An exposed phenylalanine stood at the centre of this site on the Hpt domain-containing protein from Hyphomicrobiales. A methionine and a leucine continued from it as a hydrophobic strip, bordered by arginines.

Target sequence: MNDVPEVSTAEVAGEETFQARMTELRRRFVERTRRDADLVRTFTSRLERGEPLAGDLLRDLARTAHGLSGAAGVFGFEAISEAAHRLERRVRRLDGDVGDPRPMLATLEAELEALWARADLV

The starting design was a helical minibinder of 73 residues: GERSEESRRLFKLGRAIIYYLLDQGELDDAIKLFIDLAKFVEKHGSPEEKEAFEKVKENVKERLERERRRRSQ

All structures and binding outcomes here were computational estimates, and none was measured.

In the starting model, the binder's second helix placed Leu33, Asp36, Leu37 and Phe40 against target Phe18, while its Asp29 and Asp36 formed salt bridges with target Arg28 and Arg21, respectively. The first helix covered target Met22, Leu25, Ala71 and Phe75. Each candidate was made from, and compared with, the best design so far, called the parent sequence.

## Candidate 1: L10F/L37I

L10F/L37I was predicted to weaken binding greatly. Binder Leu10 had grazed target Phe18, Gln19 and Met22, and binder Leu37 had rested on Phe18. The candidate gave no reliable bound structure. A larger ring and a β-branched side chain may have fitted poorly around the phenylalanine, but their effects could not be separated.

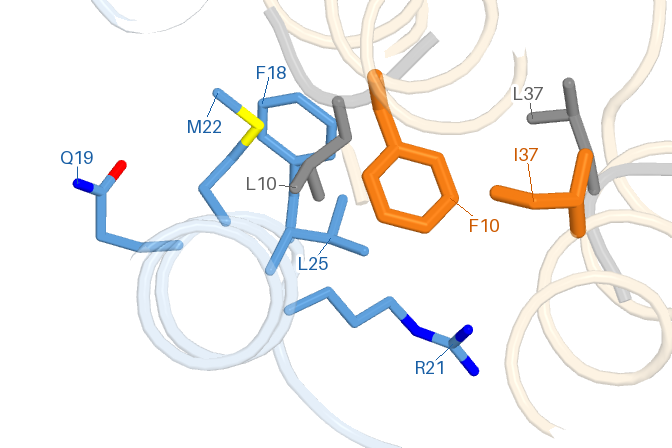
L10F/L37I near target Phe18, Gln19 and Met22, with old side chains in gray, new ones in orange and target residues in blue. These views use one predicted model apiece and draw its polar contacts as dashes; the description keeps to bonds found in a majority of the models.

## Candidate 2: L33S/F40L

L33S/F40L was predicted to be very harmful. Binder Leu33 had sat among target Phe18, Arg21, Met22 and Leu25, with binder Phe40 also against Phe18. No dependable complex emerged, plausibly because a small, polar serine and the loss of an aromatic ring left the hydrophobic strip poorly covered.

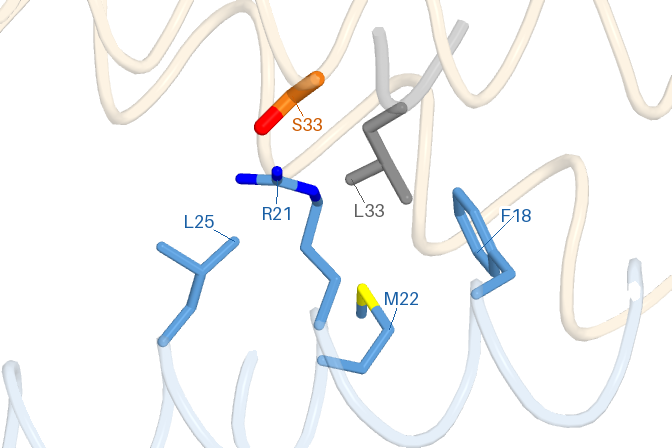
L33S among target Phe18, Arg21, Met22 and Leu25.

## Candidate 3: Y20L/L33I

Predicted binding fell sharply with Y20L/L33I. Binder Tyr20 had lain on target Ala71 and binder Leu33 in the middle of the strip, but their replacements could not be placed with confidence. Isoleucine preserves hydrophobicity while branching closer to the backbone, so shape may have mattered, as may the lost tyrosine.

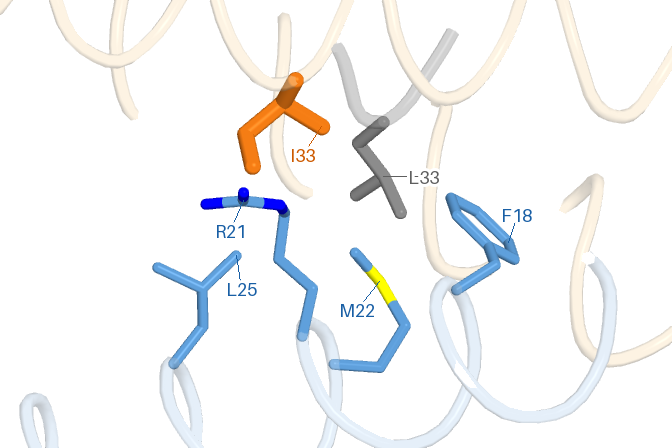
L33I beside target Phe18, Arg21, Met22 and Leu25.

## Candidate 4: L33F/L37K

L33F/L37K was predicted to do severe harm. Both binder leucines had touched target Phe18, and without them the binding position was uncertain. The new ring may have crowded the strip, while lysine would have brought a charge to a nonpolar contact.

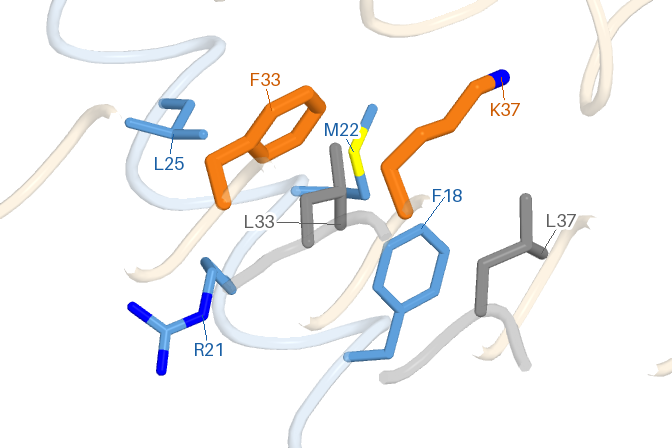
L33F/L37K facing target Phe18, Arg21, Met22 and Leu25.

## Candidate 5: Q24M/K32A

Q24M/K32A was predicted to weaken binding. Binder Gln24 had skimmed target Arg32, and methionine added only faint contact with target Arg63 and Thr64. Alanine gave up most of binder Lys32's packing on target Arg21. The binder shifted, bringing its Leu13 to target Val74 and its Tyr20 to target Gly67, but lifting its Asp36 and Leu37 off target Phe18. The peripheral gains apparently did not repay the central losses.

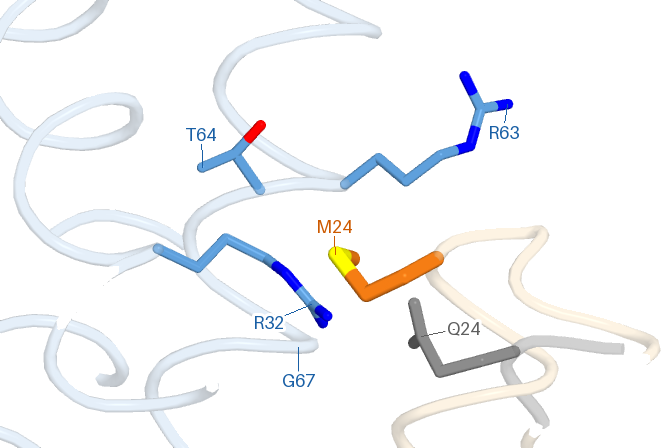
Q24M near target Arg32, Arg63, Thr64 and Gly67.

## Candidate 6: L33R/D36M

With L33R/D36M, binding was predicted to be far weaker. No trustworthy complex remained to inspect. Methionine could not keep binder Asp36's salt bridge with target Arg21, and replacing binder Leu33 would have put a positive charge beside that same arginine, probably a poor combination.

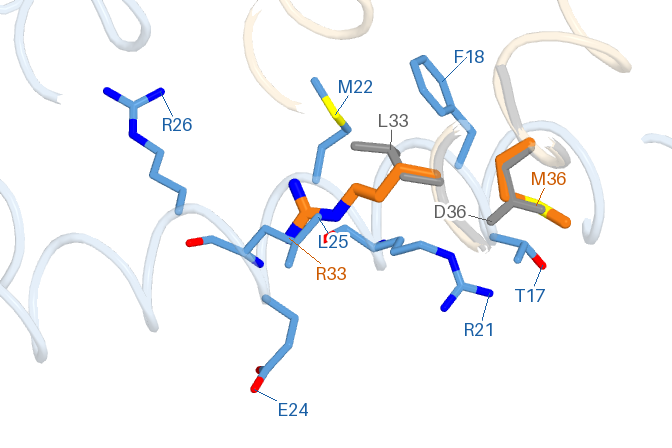
L33R/D36M overlaid on the parent's bound position, near target Phe18, Arg21, Met22 and Leu25.

## Candidate 7: Y20Q/L37M

Y20Q/L37M was predicted to strengthen binding and became the parent sequence. Where binder Tyr20 had rested on target Ala71, glutamine lay across Gly70, Ala71 and Val74. Binder Met37 kept the contact with target Phe18, and binder Leu10 settled against target Glu15 and Met22. The flexible new side chains may have followed the surface more closely, although neither change was tested alone.

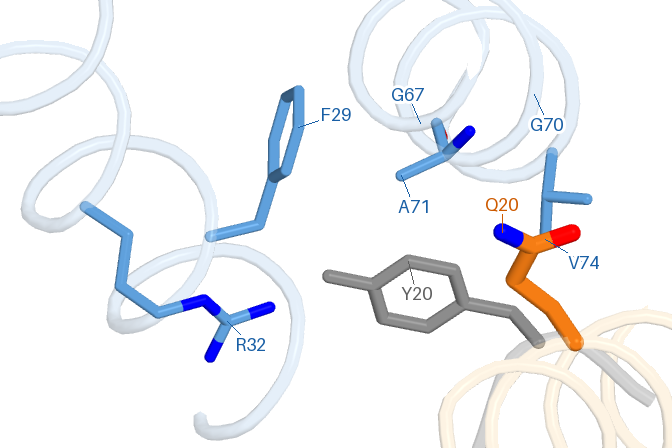
Y20Q beside target Gly67, Gly70, Ala71 and Val74.

## Candidate 8: L21Y/K32H

L21Y/K32H was predicted to be strongly harmful. Binder Leu21 had only brushed target Leu25, and tyrosine merely added a glancing contact with target Arg32. Histidine lost most of binder Lys32's contact with target Arg21. Binder Gln20 gained a hydrogen bond to the backbone of target Gly67 but left Val74, and other packing was both gained and lost. These mixed shifts did not readily explain so large a decline.

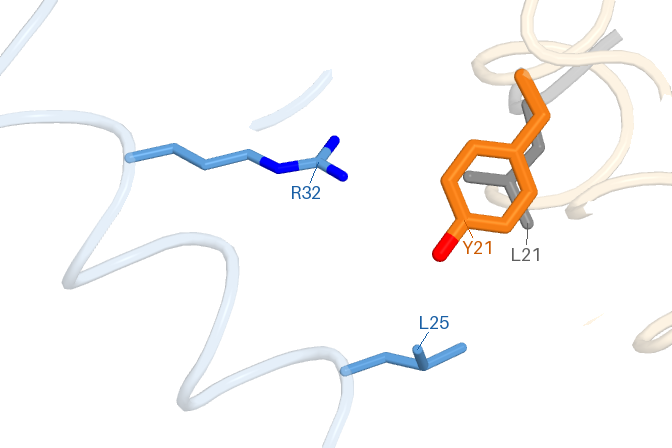
L21Y near target Leu25 and Arg32.

## Candidate 9: L10I/L33F

A large loss of binding was predicted for L10I/L33F. In the parent, binder Leu10 had met target Glu15, Phe18, Gln19 and Met22, sharing the strip with binder Leu33. The candidate had no convincing bound arrangement. Phenylalanine at binder position 33 again looked suspect, though again it came with another change.

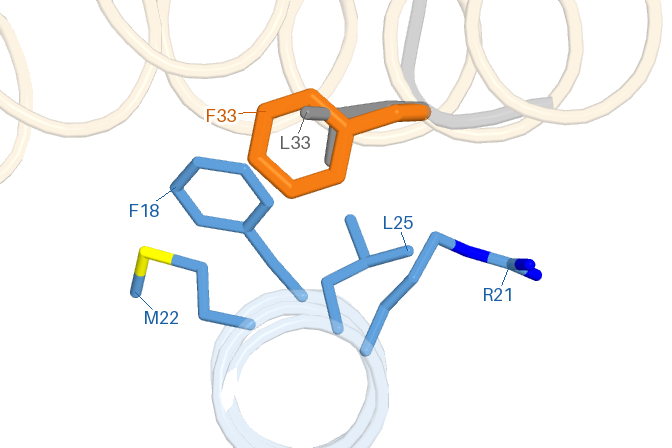
L33F among target Phe18, Arg21, Met22 and Leu25.

## Candidate 10: L10Q/D29G

L10Q/D29G was predicted to weaken binding severely, and its placement was unresolved. Glutamine made binder position 10 polar where leucine had covered target Phe18 and Met22. Glycine removed binder Asp29's packing on target Leu25 and salt bridge with target Arg28, and may also have loosened the helix.

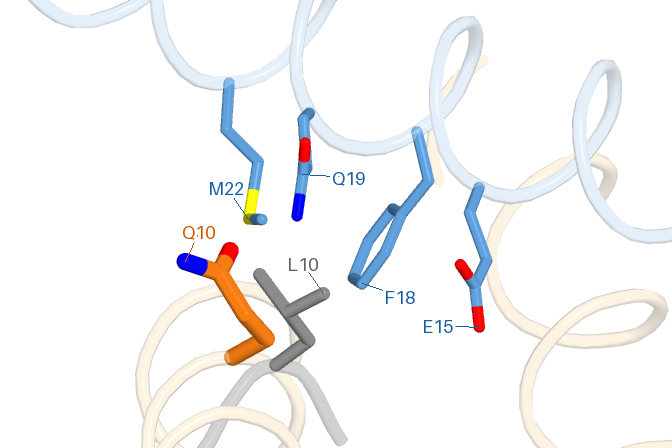
L10Q beside target Glu15, Phe18, Gln19 and Met22.

## Candidate 11: M37F/H44R

M37F/H44R was predicted to be harmful. Binder Phe37 still met target Phe18, as methionine had. Binder His44 had lain against target Glu11 and hydrogen-bonded to its backbone, whereas arginine formed a salt bridge with target Glu15. Binder Lys32 gained a backbone hydrogen bond to target Arg21, but binder Leu10 left target Met22. The new polar contacts seemingly did not compensate for those lost.

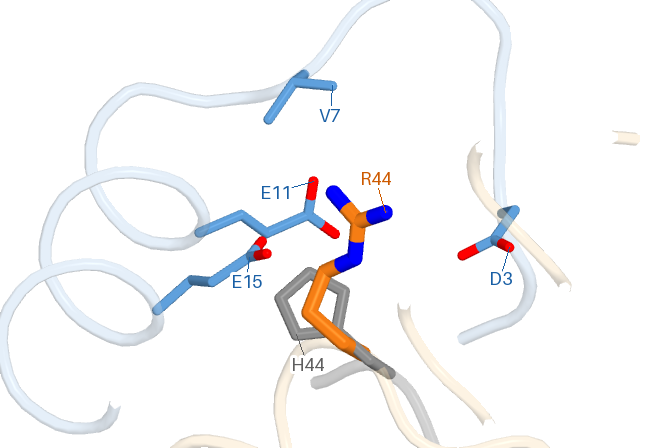
H44R near target Val7, Glu11 and Glu15.

## Candidate 12: G14Y/M37V

Modelled binding was much weaker after G14Y/M37V. Binder Gly14 had lain just within reach of target Phe18 and Met22, so tyrosine may have found no room. Valine may also have been too short to replace binder Met37 on Phe18. With no reliable complex, both explanations stayed tentative.

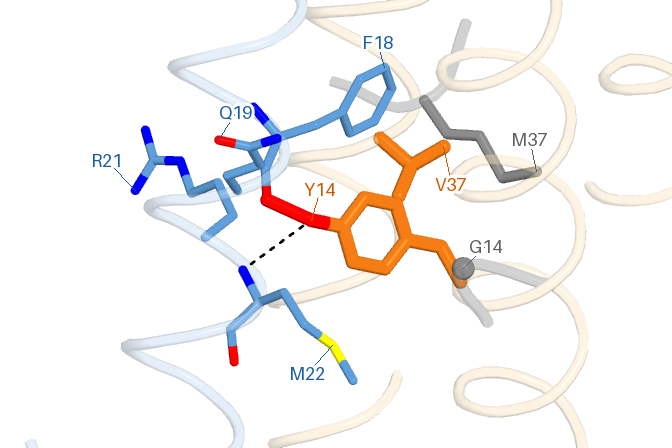
G14Y/M37V around target Phe18 and Met22.

## Candidate 13: K43L/H44A

K43L/H44A was predicted to be helpful, and both changes joined the parent sequence. Binder Lys43 had scarcely reached target Ala10, whereas leucine packed against Ala10 and Glu11. Binder Ala44 stayed against Glu11 without histidine's hydrogen bond, and binder Arg3 gained contact with target Val7. Together, the nonpolar replacements may have let this end of the binder sit more snugly.

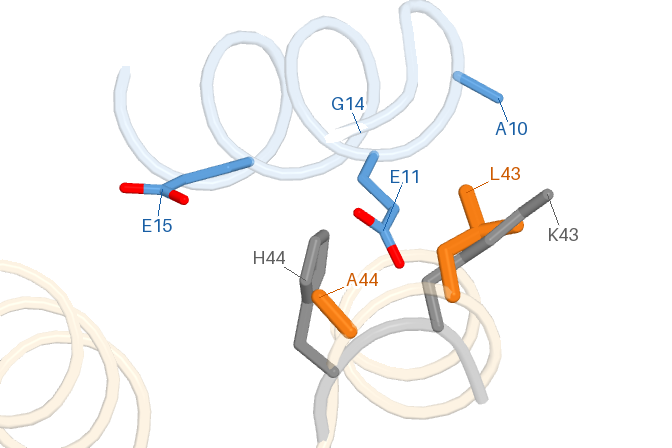
K43L/H44A facing target Ala10, Glu11, Gly14 and Glu15.

## Candidate 14: Q24D/E67W

Q24D/E67W was predicted to be harmless but brought no clear gain, so it was not kept. Like glutamine before it, binder Asp24 only skimmed target Arg32, Gly67 and Ala71. Binder position 67, on the third helix, made no consistent target contact with either side chain, in keeping with the neutral result.

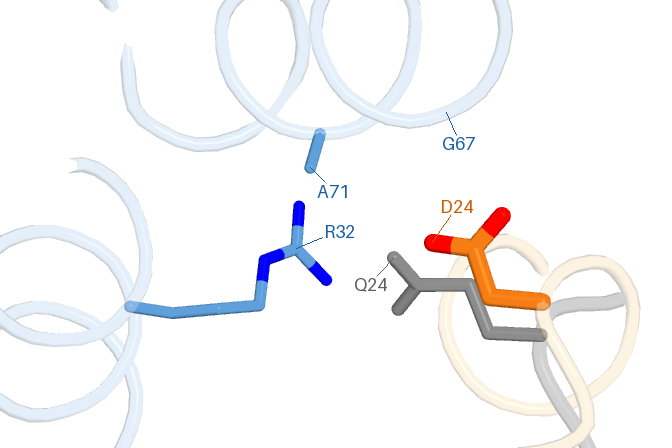
Q24D near target Arg32, Gly67 and Ala71.

## Candidate 15: L33I/A44R

L33I/A44R was predicted to be highly harmful and yielded no credible complex. Isoleucine may have disturbed binder Leu33's fit on the strip. Arginine may have been too bulky where binder Ala44 had met target Glu11, despite the complementary charge.

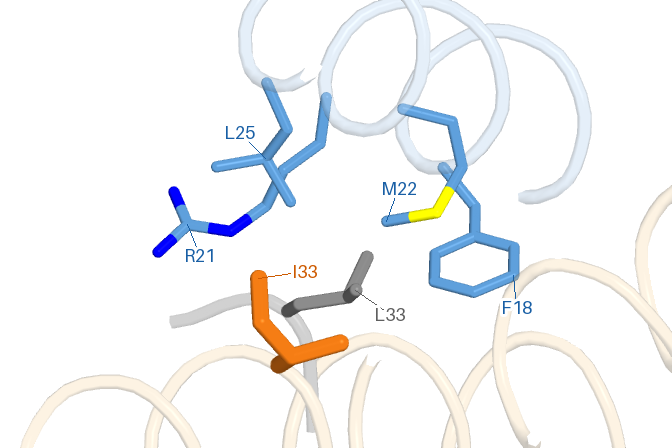
L33I facing target Phe18, Arg21, Met22 and Leu25.

## Candidate 16: L21A/L33Q

Binding was predicted to drop steeply with L21A/L33Q, and the new contacts could not be established. Binder Leu21 had made only slight contact with target Leu25, which left the polar replacement of the centrally packed binder Leu33 as the likelier, though unproven, cause.

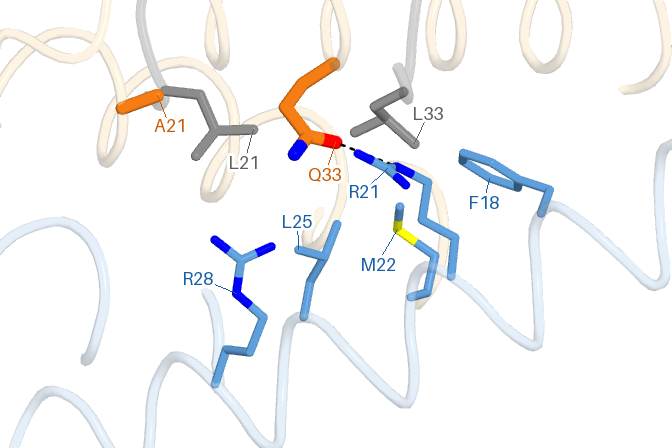
L21A/L33Q near target Phe18, Met22, Leu25 and Arg28.

## Candidate 17: F11W/A16G

F11W/A16G was predicted to weaken binding substantially. Tryptophan lost binder Phe11's faint contact with target Phe18, and glycine retained little of binder Ala16's packing on target Val74. Although binder Leu13 reached Val74, binder Arg3, Leu10 and Asp36 came away from target Val7, Glu15 and Phe18, respectively. Such scattered losses suggested a broader disturbance, perhaps because glycine favors helices less than alanine does.

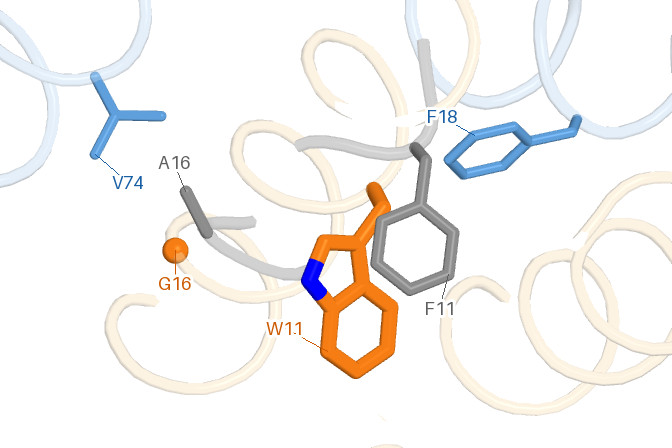
F11W/A16G with target Phe18 and Val74.

## Candidate 18: Q20R/L64I

Q20R/L64I was predicted to do great harm. Binder Gln20 had spanned target Gly70, Ala71 and Val74, but arginine kept only Gly70, and binder Asp36 lost its packing against target Arg21. Binder position 64 had no lasting target contact before or after. The arginine therefore seemed the likelier cause, although an effect of isoleucine on the fold remained possible.

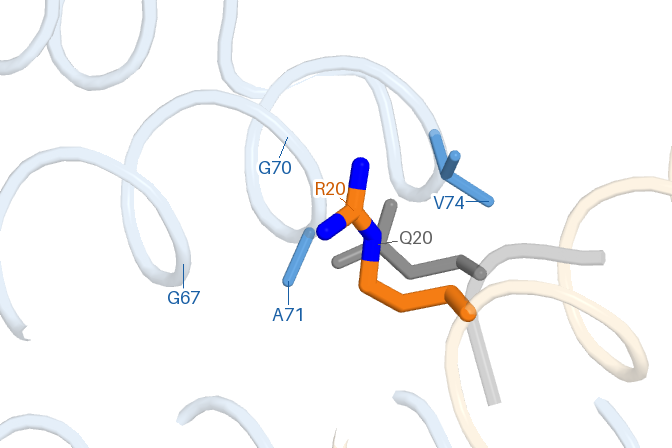
Q20R beside target Gly70, Ala71 and Val74.

## Candidate 19: G14Q/Q20P

For G14Q/Q20P, the prediction was far weaker binding, with no well-defined complex. Proline lacks a backbone amide hydrogen and may have distorted the helix where binder Gln20 had covered target Gly70, Ala71 and Val74. Glutamine at binder position 14 may also have crowded target Phe18 and Met22.

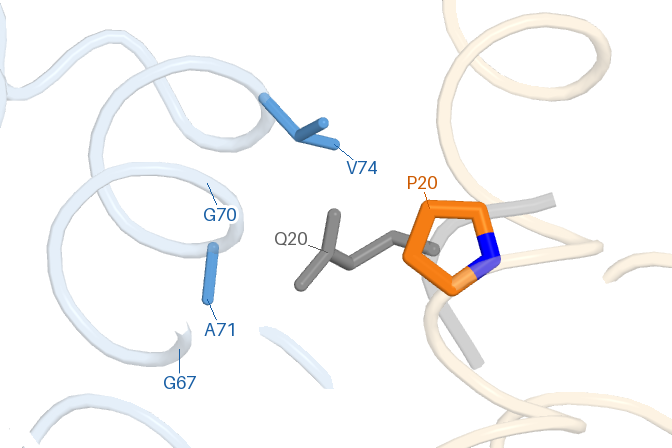
Q20P overlaid on the parent's bound position, beside target Gly70, Ala71 and Val74.

## The resulting design

Candidate 13 was the best overall, carrying Y20Q/L37M/K43L/H44A. Its interface was modelled with confidence, and it was predicted to bind far better than the starting design.

Final sequence: GERSEESRRLFKLGRAIIYQLLDQGELDDAIKLFIDMAKFVELAGSPEEKEAFEKVKENVKERLERERRRRSQ

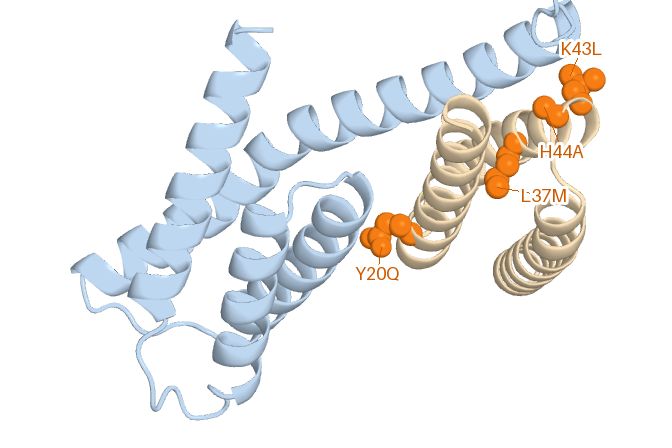
The whole final complex, with the target in pale blue, the binder in pale orange and side chains that differ from the start as orange spheres.

## What the target wanted

The predictions favored close hydrophobic packing over target Phe18, Met22 and Leu25, supplied by binder Leu10, Leu13, Ile17, Leu33, Met37 and Phe40. Leucine looked especially important at binder position 33, since every candidate that replaced it fared far worse, though always with a second change. Along the strip's border, they favored acidic side chains at binder positions 29 and 36 to pair with target Arg28 and Arg21, and a long lysine at binder position 32 to lie against Arg21.

At the edges, the predictions favored binder Ala16 and Gln20 over the target patch around Val74, and the nonpolar binder pair Leu43 and Ala44 against target Ala10 and Glu11. Binder positions 24 and 67 tolerated aspartate and tryptophan together.

Because all changes came in pairs, the cautions remained inferences. The predictions argued against bulk at binder position 14, arginine at 20 or 44, and charged, β-branched or aromatic side chains at 37. They also disfavored introducing glycine or proline into the contacting helices, or trading coverage of target Phe18 for contacts at the rim.